# Editing an antibody Fv against yeast PCF11

The target, PCF11 from *Saccharomyces cerevisiae*: MDHDTEVIVKDFNSILEELTFNSRPIITTLTKLAEENISCAQYFVDAIESRIEKCMPKQKLYAFYALDSICKNVGSPYTIYFSRNLFNLYKRTYLLVDNTTRTKLINMFKLWLNPNDTGLPLFEGSALEKIEQFLIKASAAALE

The starting Fv, with each chain numbered sequentially: VH: EVQLQQSGAELVKAGASVKLSCPASGLNFDDRSFHWVKQRPEQGLEWIGRILPSDGNTKFDPKFQGKATITADTSSNTAYLQLSSLTSEDTAVYYCARIADFGLGYWGQGTTLTVSS VL: DIQMTQSSSSFSVSLGDRVTITCKATEDISNKLAWYQQKPGSAPRLLISGATSLQTGVPSRFSGSGSGKDYTLSITSLQTEDVATYYCQQANKLPLTFGGGTKLEIK

Folding the sequences together gives this model.
Amino acid sequence: MDHDTEVIVKDFNSILEELTFNSRPIITTLTKLAEENISCAQYFVDAIESRIEKCMPKQKLYAFYALDSICKNVGSPYTIYFSRNLFNLYKRTYLLVDNTTRTKLINMFKLWLNPNDTGLPLFEGSALEKIEQFLIKASAAALE
Amino acid sequence: EVQLQQSGAELVKAGASVKLSCPASGLNFDDRSFHWVKQRPEQGLEWIGRILPSDGNTKFDPKFQGKATITADTSSNTAYLQLSSLTSEDTAVYYCARIADFGLGYWGQGTTLTVSS
Amino acid sequence: DIQMTQSSSSFSVSLGDRVTITCKATEDISNKLAWYQQKPGSAPRLLISGATSLQTGVPSRFSGSGSGKDYTLSITSLQTEDVATYYCQQANKLPLTFGGGTKLEIK
């Protein structure tokens, strides 16, 4: 990692650590950094995935909002890179968070399937199919 | 191998209706949208609409509301486009397409519709 | 409706050239932009989705760039098989709309 890349990624991580509440300004800043620094895309994806895994359950949703904003507003390559681990991240988070947060994760997923009614999903279909099957099973188990 | 094998060319009189078919194979029919695209001779591409086969939900370009009907039959893995009250403006090639990743990645060969007076 | 404008309807090009095709949207489409190649008598072929994502099997000489309203398809080292009409399409909101097409012709 060269010096310029290291500085940019360090700044991104510092801003990401401040995302301890639902902050539109912080999410917008992360999204703009992601858009302006496509060459750092894999590092930013790694940072957000690490944040989702390591932060407190109450804060995981906000890191997912950053993931969502970057994918919706910047798109490629983030939609491709995030698709690789999306199912595991989503499932692990869903199992750790409360019902209010689970509802918000489900609503976010529904928008990923069919953003703006276009019929063109936000992420790779294999990742979305796995999430859908998981949610069907999780919903069935909750009713029993 | 994914195949969208569209029905053959149609010659139909003005005022009639026609139903074009798009049997699909080599993919999970229910999990992605199907789209229909019109191309008149020497013209560009026009999006007609799309269907989500899992629940039958459709959306159309307003220009095709009342002209086009899109359906899907999950038992035969076939998408359909029906065009009503045909005029010479409906003479075109009609493509069915299926999403792959983030765009229309699978296309049928097209069905030529000619509307005669 | 979002209208898509391709500024040139045709280019005369030579083999080996770098070719740049532009596409402008009437509003920000958040990189929800696809590029298609169409040869006479054939269906369109998806080349690029999400403005920059190259589809499997598409030669690496094709690339996409841009953001907001302004998008570009580039072909480096043009080959004979690249002679075709190229369409952009926005996928941000309904109705999905195509540009008018840009036809490449060999000099």

Every structure and binding outcome described here is a computational prediction, not a measurement.

## Trial 1: VH R50G

VH R50G, in CDR-H2, is predicted to impair binding severely. VH Arg50 hydrogen-bonds to the backbone of target Asp117, and with glycine the Fv cannot be placed reliably. The arginine probably anchors the Fv to this target loop. The starting Fv remains the working design.

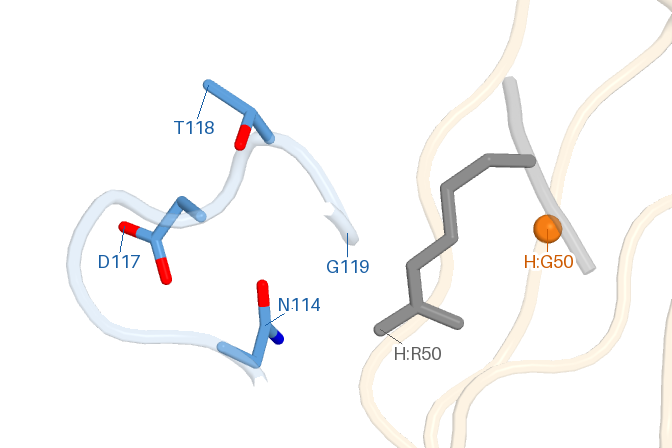
VH R50G near target Asp117 and Thr118, with the old side chain gray, the new residue orange and the target blue. Each close-up shows one of several predicted models, with close polar atoms joined by dashes; a bond that most other predictions lack is treated as absent in the text.

## Trial 2: VL L94V

VL L94V, in CDR-L3, is expected to help and is kept. Leucine rests against target Asp117 and Thr118, which the shorter valine only grazes. Elsewhere, VH Arg32 gains a salt bridge to target Glu129. The Fv may settle differently, since the local contacts do not explain the gain.

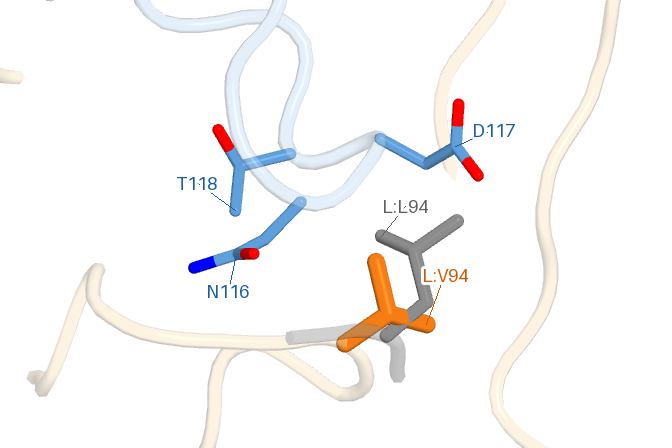
VL L94V beside target Asn116, Asp117 and Thr118.

## Trial 3: VH L52F/VL G50L

Together, VH L52F/VL G50L, in CDR-H2 and CDR-L2, are predicted to improve binding. VH Phe52 lies against target Asn114 and Gly119, which leucine hardly reached. VL Leu50 trades glycine's backbone hydrogen bond to target Ser76 for nonpolar contact with target Ile80, and VH Arg50 gains a salt bridge to target Asp117. Fuller packing may be the reason, though neither edit can be credited alone. Both enter the working design.

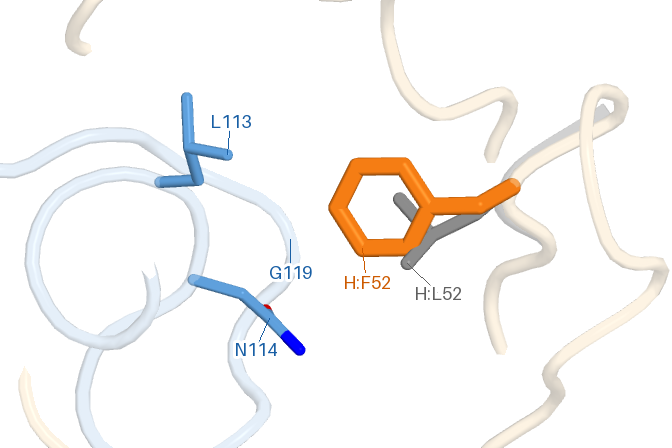
VH L52F beside target Leu113, Asn114 and Gly119.

## Trial 4: VH R32F/K59T

VH R32F/K59T, in CDR-H1 and CDR-H2, is expected to hurt and is dropped. VH Phe32 presses against target Gly125 and Glu129, where the arginine currently makes little contact. VH Thr59, however, loses lysine's salt bridge to target Asp117, and VH Asp31 comes near the similarly charged target Glu132. Removing positive charge opposite an acidic surface may be costly, but the edits' effects cannot be separated.

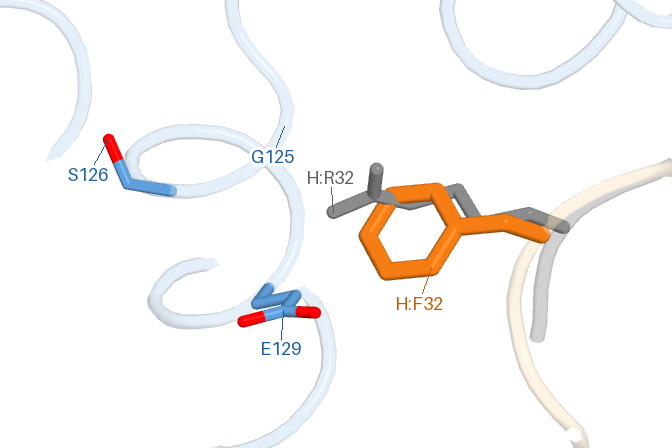
VH R32F near target Gly125, Ser126 and Glu129.

## Trial 5: VH F102R/VL N92K

With VH F102R/VL N92K, in CDR-H3 and CDR-L3, the Fv is expected to be a much weaker binder. VH Arg102 keeps phenylalanine's contacts with target Leu122, Phe123 and Glu124, adding hydrogen bonds to target Thr79 and the Leu122 backbone. VL Lys92 preserves a backbone bond to target Asn116. Yet VH Asp101 loses its hold on target Glu124 and Gly125, and VL Leu50 leaves target Ile80. The new bonds apparently cannot offset this disturbance, and neither edit is kept.

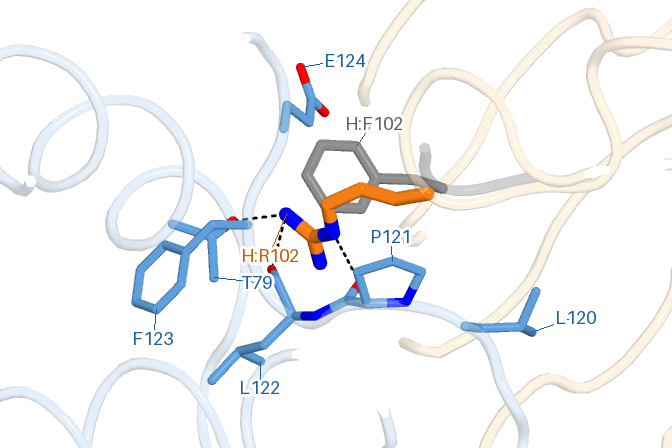
VH F102R among target Thr79, Leu122, Phe123 and Glu124.

## Trial 6: VH I99L

VH I99L, in CDR-H3, is predicted to impair binding greatly, so isoleucine stays. VH Ile99 sits against target Leu120, whereas the leucine variant yields no dependable model of the complex. The two side chains are equal in size, which suggests that where the chain branches matters here.

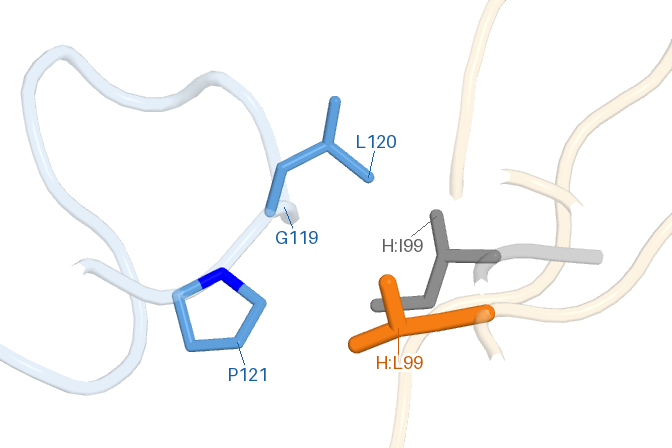
VH I99L near target Gly119, Leu120 and Pro121.

## Trial 7: VL L50Y

VL L50Y, in CDR-L2, is expected to hurt badly and is discarded. Tyrosine gives up target Ile80, spreads over target Gly75, Ser76 and Thr79, and hydrogen-bonds to the backbone of target Leu122. Meanwhile, VH Phe102 loses contact with that leucine, and VH Asp101 with target Glu124. The large ring may crowd CDR-H3 out of position.

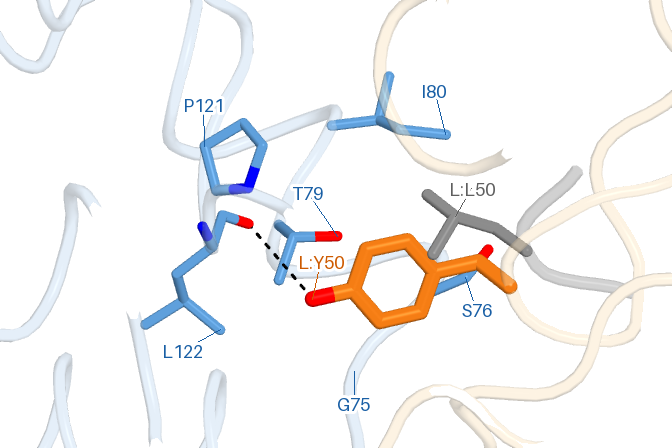
VL L50Y among target Gly75, Ser76, Thr79, Ile80 and Leu122.

## Trial 8: VL L50V

At the same position, VL L50V is predicted to improve binding and is carried forward. In place of leucine's contact with target Ile80, valine nestles against target Ser76 and restores the backbone hydrogen bond that glycine made. VL Lys32 loses its bond to the backbone of target Lys72. A compact side chain seems to offer packing while still letting the main chain approach.

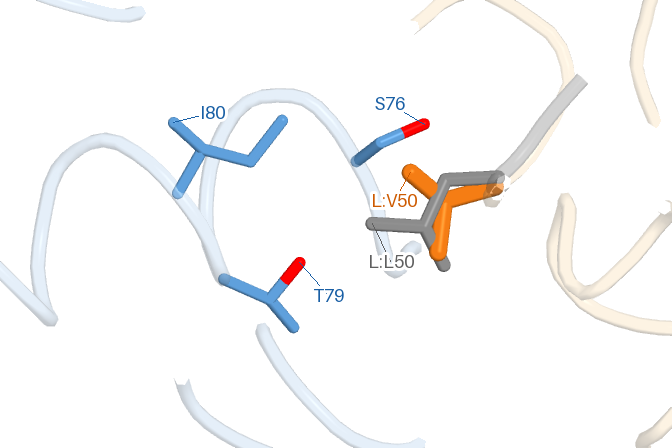
VL L50V beside target Ser76, Thr79 and Ile80.

## Trial 9: VH F102Y/VL S30R

The variant VH F102Y/VL S30R, edited in CDR-H3 and CDR-L1, is expected to be a far weaker binder and is set aside. VH Tyr102 retains the ring's contacts with target Phe123 and Glu124 and adds a hydrogen bond to the latter's backbone. VL Arg30 bonds to the backbone of target Asn73, as serine does. These contacts neither explain the loss nor show which edit causes it.

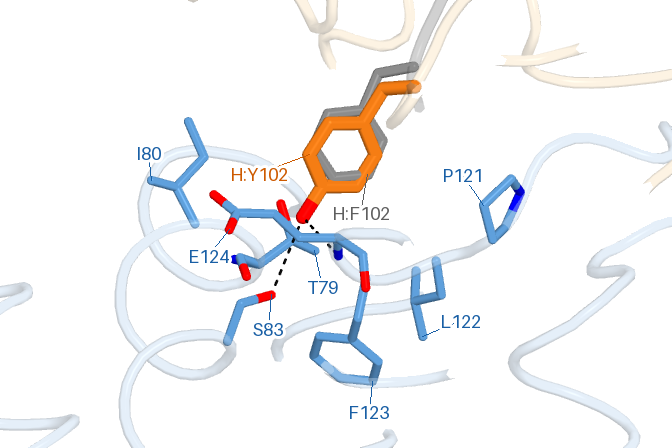
VH F102Y near target Leu122, Phe123 and Glu124.

## Trial 10: VL D28Q/S30Y

VL D28Q/S30Y, within CDR-L1, is expected to help, and both edits join the working design. VL Gln28 removes a negative charge close to target Glu35. VL Tyr30 lies against target Asn73, replacing serine's hydrogen bond. Reduced repulsion, broader packing or both may account for the gain, which comes even though VH Arg50 loses its salt bridge to target Asp117.

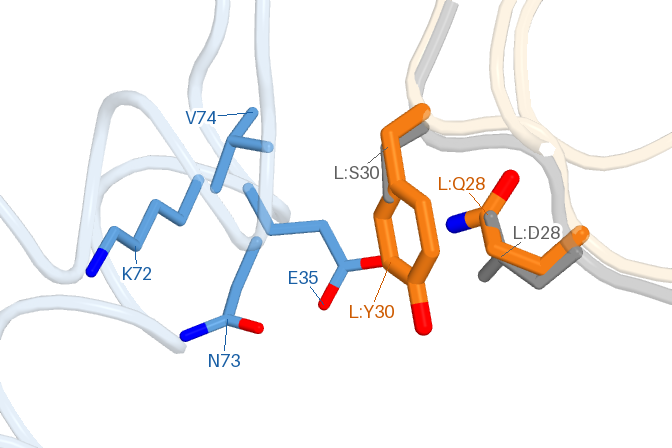
VL D28Q/S30Y near target Glu35, Lys72, Asn73 and Val74.

## Trial 11: VL Y30E

VL Y30E, in CDR-L1, is predicted to impair binding, so tyrosine is retained. Glutamate only skims the target from Lys72 to Gly75, losing the ring's close contact with Asn73. A flexible, charged side chain probably prefers water to this surface.

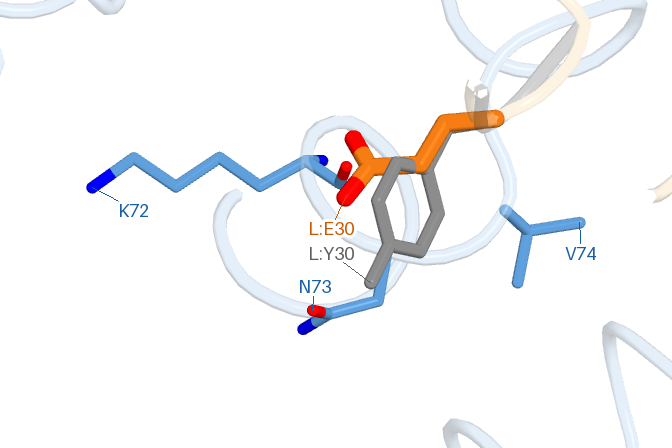
VL Y30E beside target Lys72, Asn73 and Val74.

## Trial 12: VH R50G/VL K93G

VH R50G/VL K93G, in CDR-H2 and CDR-L3, is expected to hurt greatly and is rejected. Beforehand, VH Arg50 bonds to the backbone of target Asp117 and leans on target Thr118, which VL Lys93 merely brushes. Afterward, no binding arrangement is predicted with confidence. Losing the arginine sufficed for this in trial 1, so little can be inferred about the lysine.

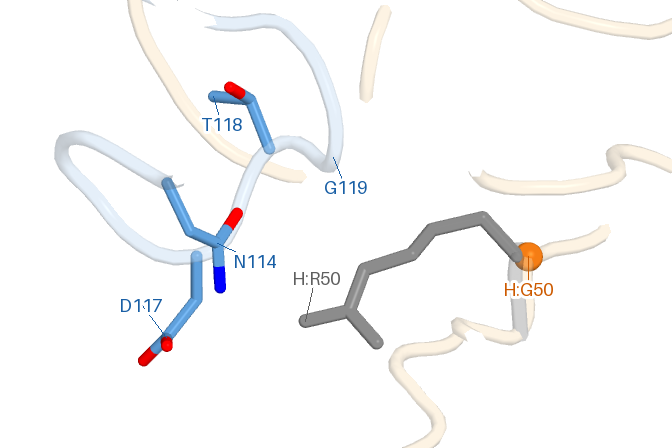
VH R50G near target Asp117 and Thr118, with the variant superimposed on the earlier design's pose.

## Trial 13: VH R32Y

VH R32Y, in CDR-H1, is predicted to leave binding about the same and is not adopted. Arginine's salt bridge to target Glu129 gives way to a hydrogen bond and packing with the same residue, and VH Asp31 no longer sits close to that like charge. These changes appear to balance.

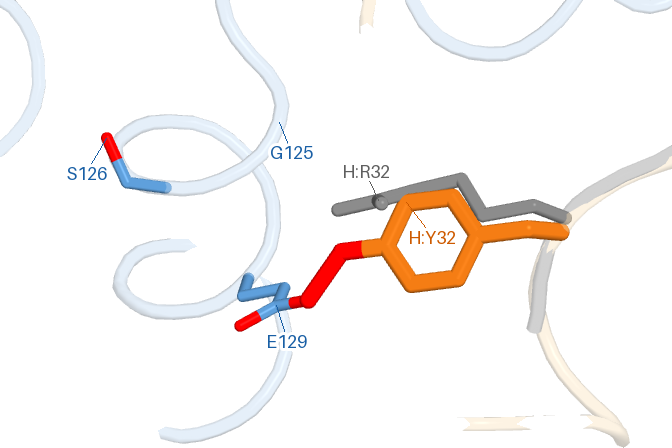
VH R32Y beside target Gly125, Ser126 and Glu129.

## Trial 14: VH D101G/VL N92L

The pair VH D101G/VL N92L, in CDR-H3 and CDR-L3, is predicted to impair binding sharply and is dropped. VH Asp101 fits against target Glu124 and hydrogen-bonds to the backbone of target Gly125, whereas glycine makes only faint contact with target Pro121. VL Leu92 keeps the backbone bond to target Asn116. Lost contacts and a looser CDR-H3 are plausible causes, but the VL edit may contribute.

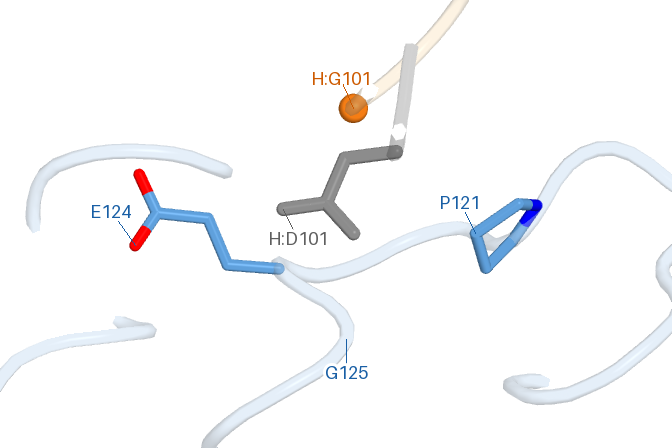
VH D101G near target Pro121, Glu124 and Gly125.

## Trial 15: VL V94L

VL V94L, which restores the original CDR-L3 residue, is expected to make little difference, and valine stays. Valine now contacts target Thr118, while leucine reaches target Asp117 as well. The advantage of valine in trial 2 thus seems to depend on the rest of the design.

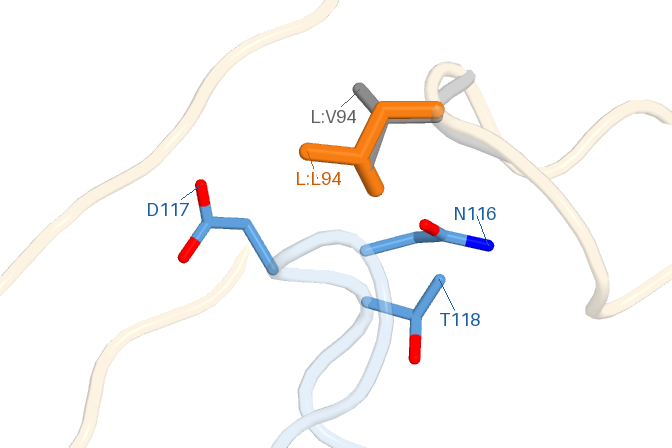
VL V94L beside target Asn116, Asp117 and Thr118.

## Trial 16: VL L96Y

With VL L96Y, in CDR-L3, the Fv is expected to be a much weaker binder, so leucine remains. VL Leu96 rests against target Thr118, but the tyrosine variant has no trustworthy placement on the target. There may be too little room for a rigid ring with a polar tip.

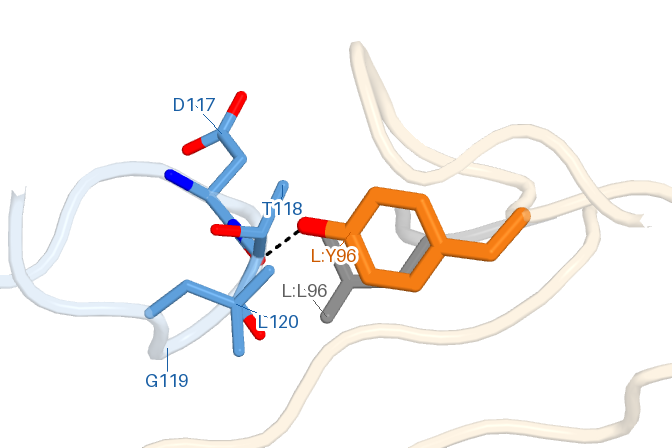
VL L96Y near target Asp117, Thr118, Gly119 and Leu120.

## Trial 17: VH K59Y

VH K59Y, in CDR-H2, is predicted to leave binding essentially unchanged, and the working design keeps lysine. Tyrosine maintains contact with target Asp117 without lysine's salt bridge. VH Arg50 forms a bridge to that aspartate instead, and VL Val94 also closes against it, which may compensate.

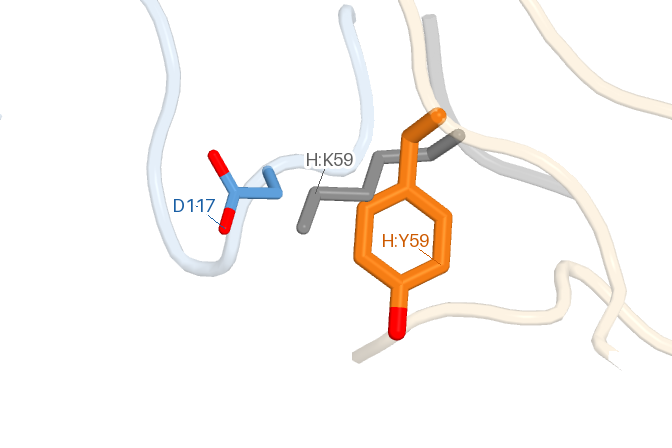
VH K59Y beside target Asp117.

## The design with VH L52F and VL D28Q/S30Y/G50V/L94V

The best design is the one reached in trial 10. Its interface is modelled with confidence, and it is expected to be a much stronger binder than the starting Fv.

Its sequence: VH: EVQLQQSGAELVKAGASVKLSCPASGLNFDDRSFHWVKQRPEQGLEWIGRIFPSDGNTKFDPKFQGKATITADTSSNTAYLQLSSLTSEDTAVYYCARIADFGLGYWGQGTTLTVSS VL: DIQMTQSSSSFSVSLGDRVTITCKATEQIYNKLAWYQQKPGSAPRLLISVATSLQTGVPSRFSGSGSGKDYTLSITSLQTEDVATYYCQQANKVPLTFGGGTKLEIK

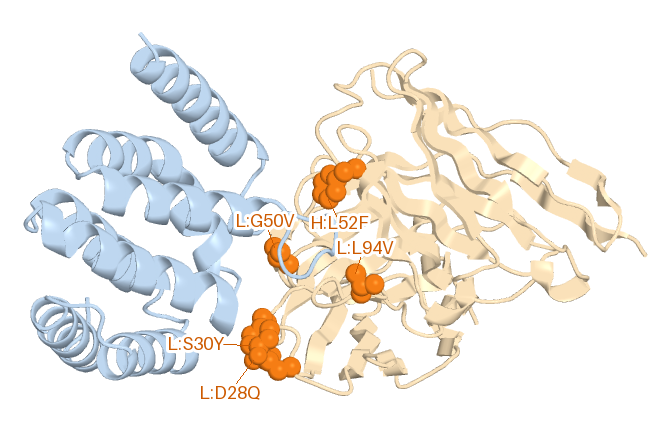
The final complex, with PCF11 pale blue, the Fv pale orange and the side chains that differ from the start as orange spheres.

## What PCF11 wants from a binder

The predictions favor a close fit along the target from Asn114 to Gly125. The clearest preferences are for arginine at VH 50, reaching the backbone of target Asp117, isoleucine at VH 99 against target Leu120, and leucine at VL 96 against target Thr118. The rings of VH Phe52 and Phe102 and the hydrogen-bonding VH Asp101 also carry this interface, although their evidence comes from paired edits.

Along the target from Asn73 to Ile80, the predictions favor compact valine at VL 50 and tyrosine at VL 30, accompanied by neutral VL Gln28 near target Glu35. Other positions are more permissive. Tyrosine can replace either VH Arg32 or VH Lys59 opposite the target's acidic residues, and VL 94 accepts valine or leucine in the final design.

The changes to avoid are glycine at VH 50, leucine at VH 99, tyrosine at VL 50 or VL 96, and glutamate at VL 30. Extra hydrogen bonds around CDR-H3 do not by themselves justify an edit, since several variants gain them and are still predicted to bind far more weakly.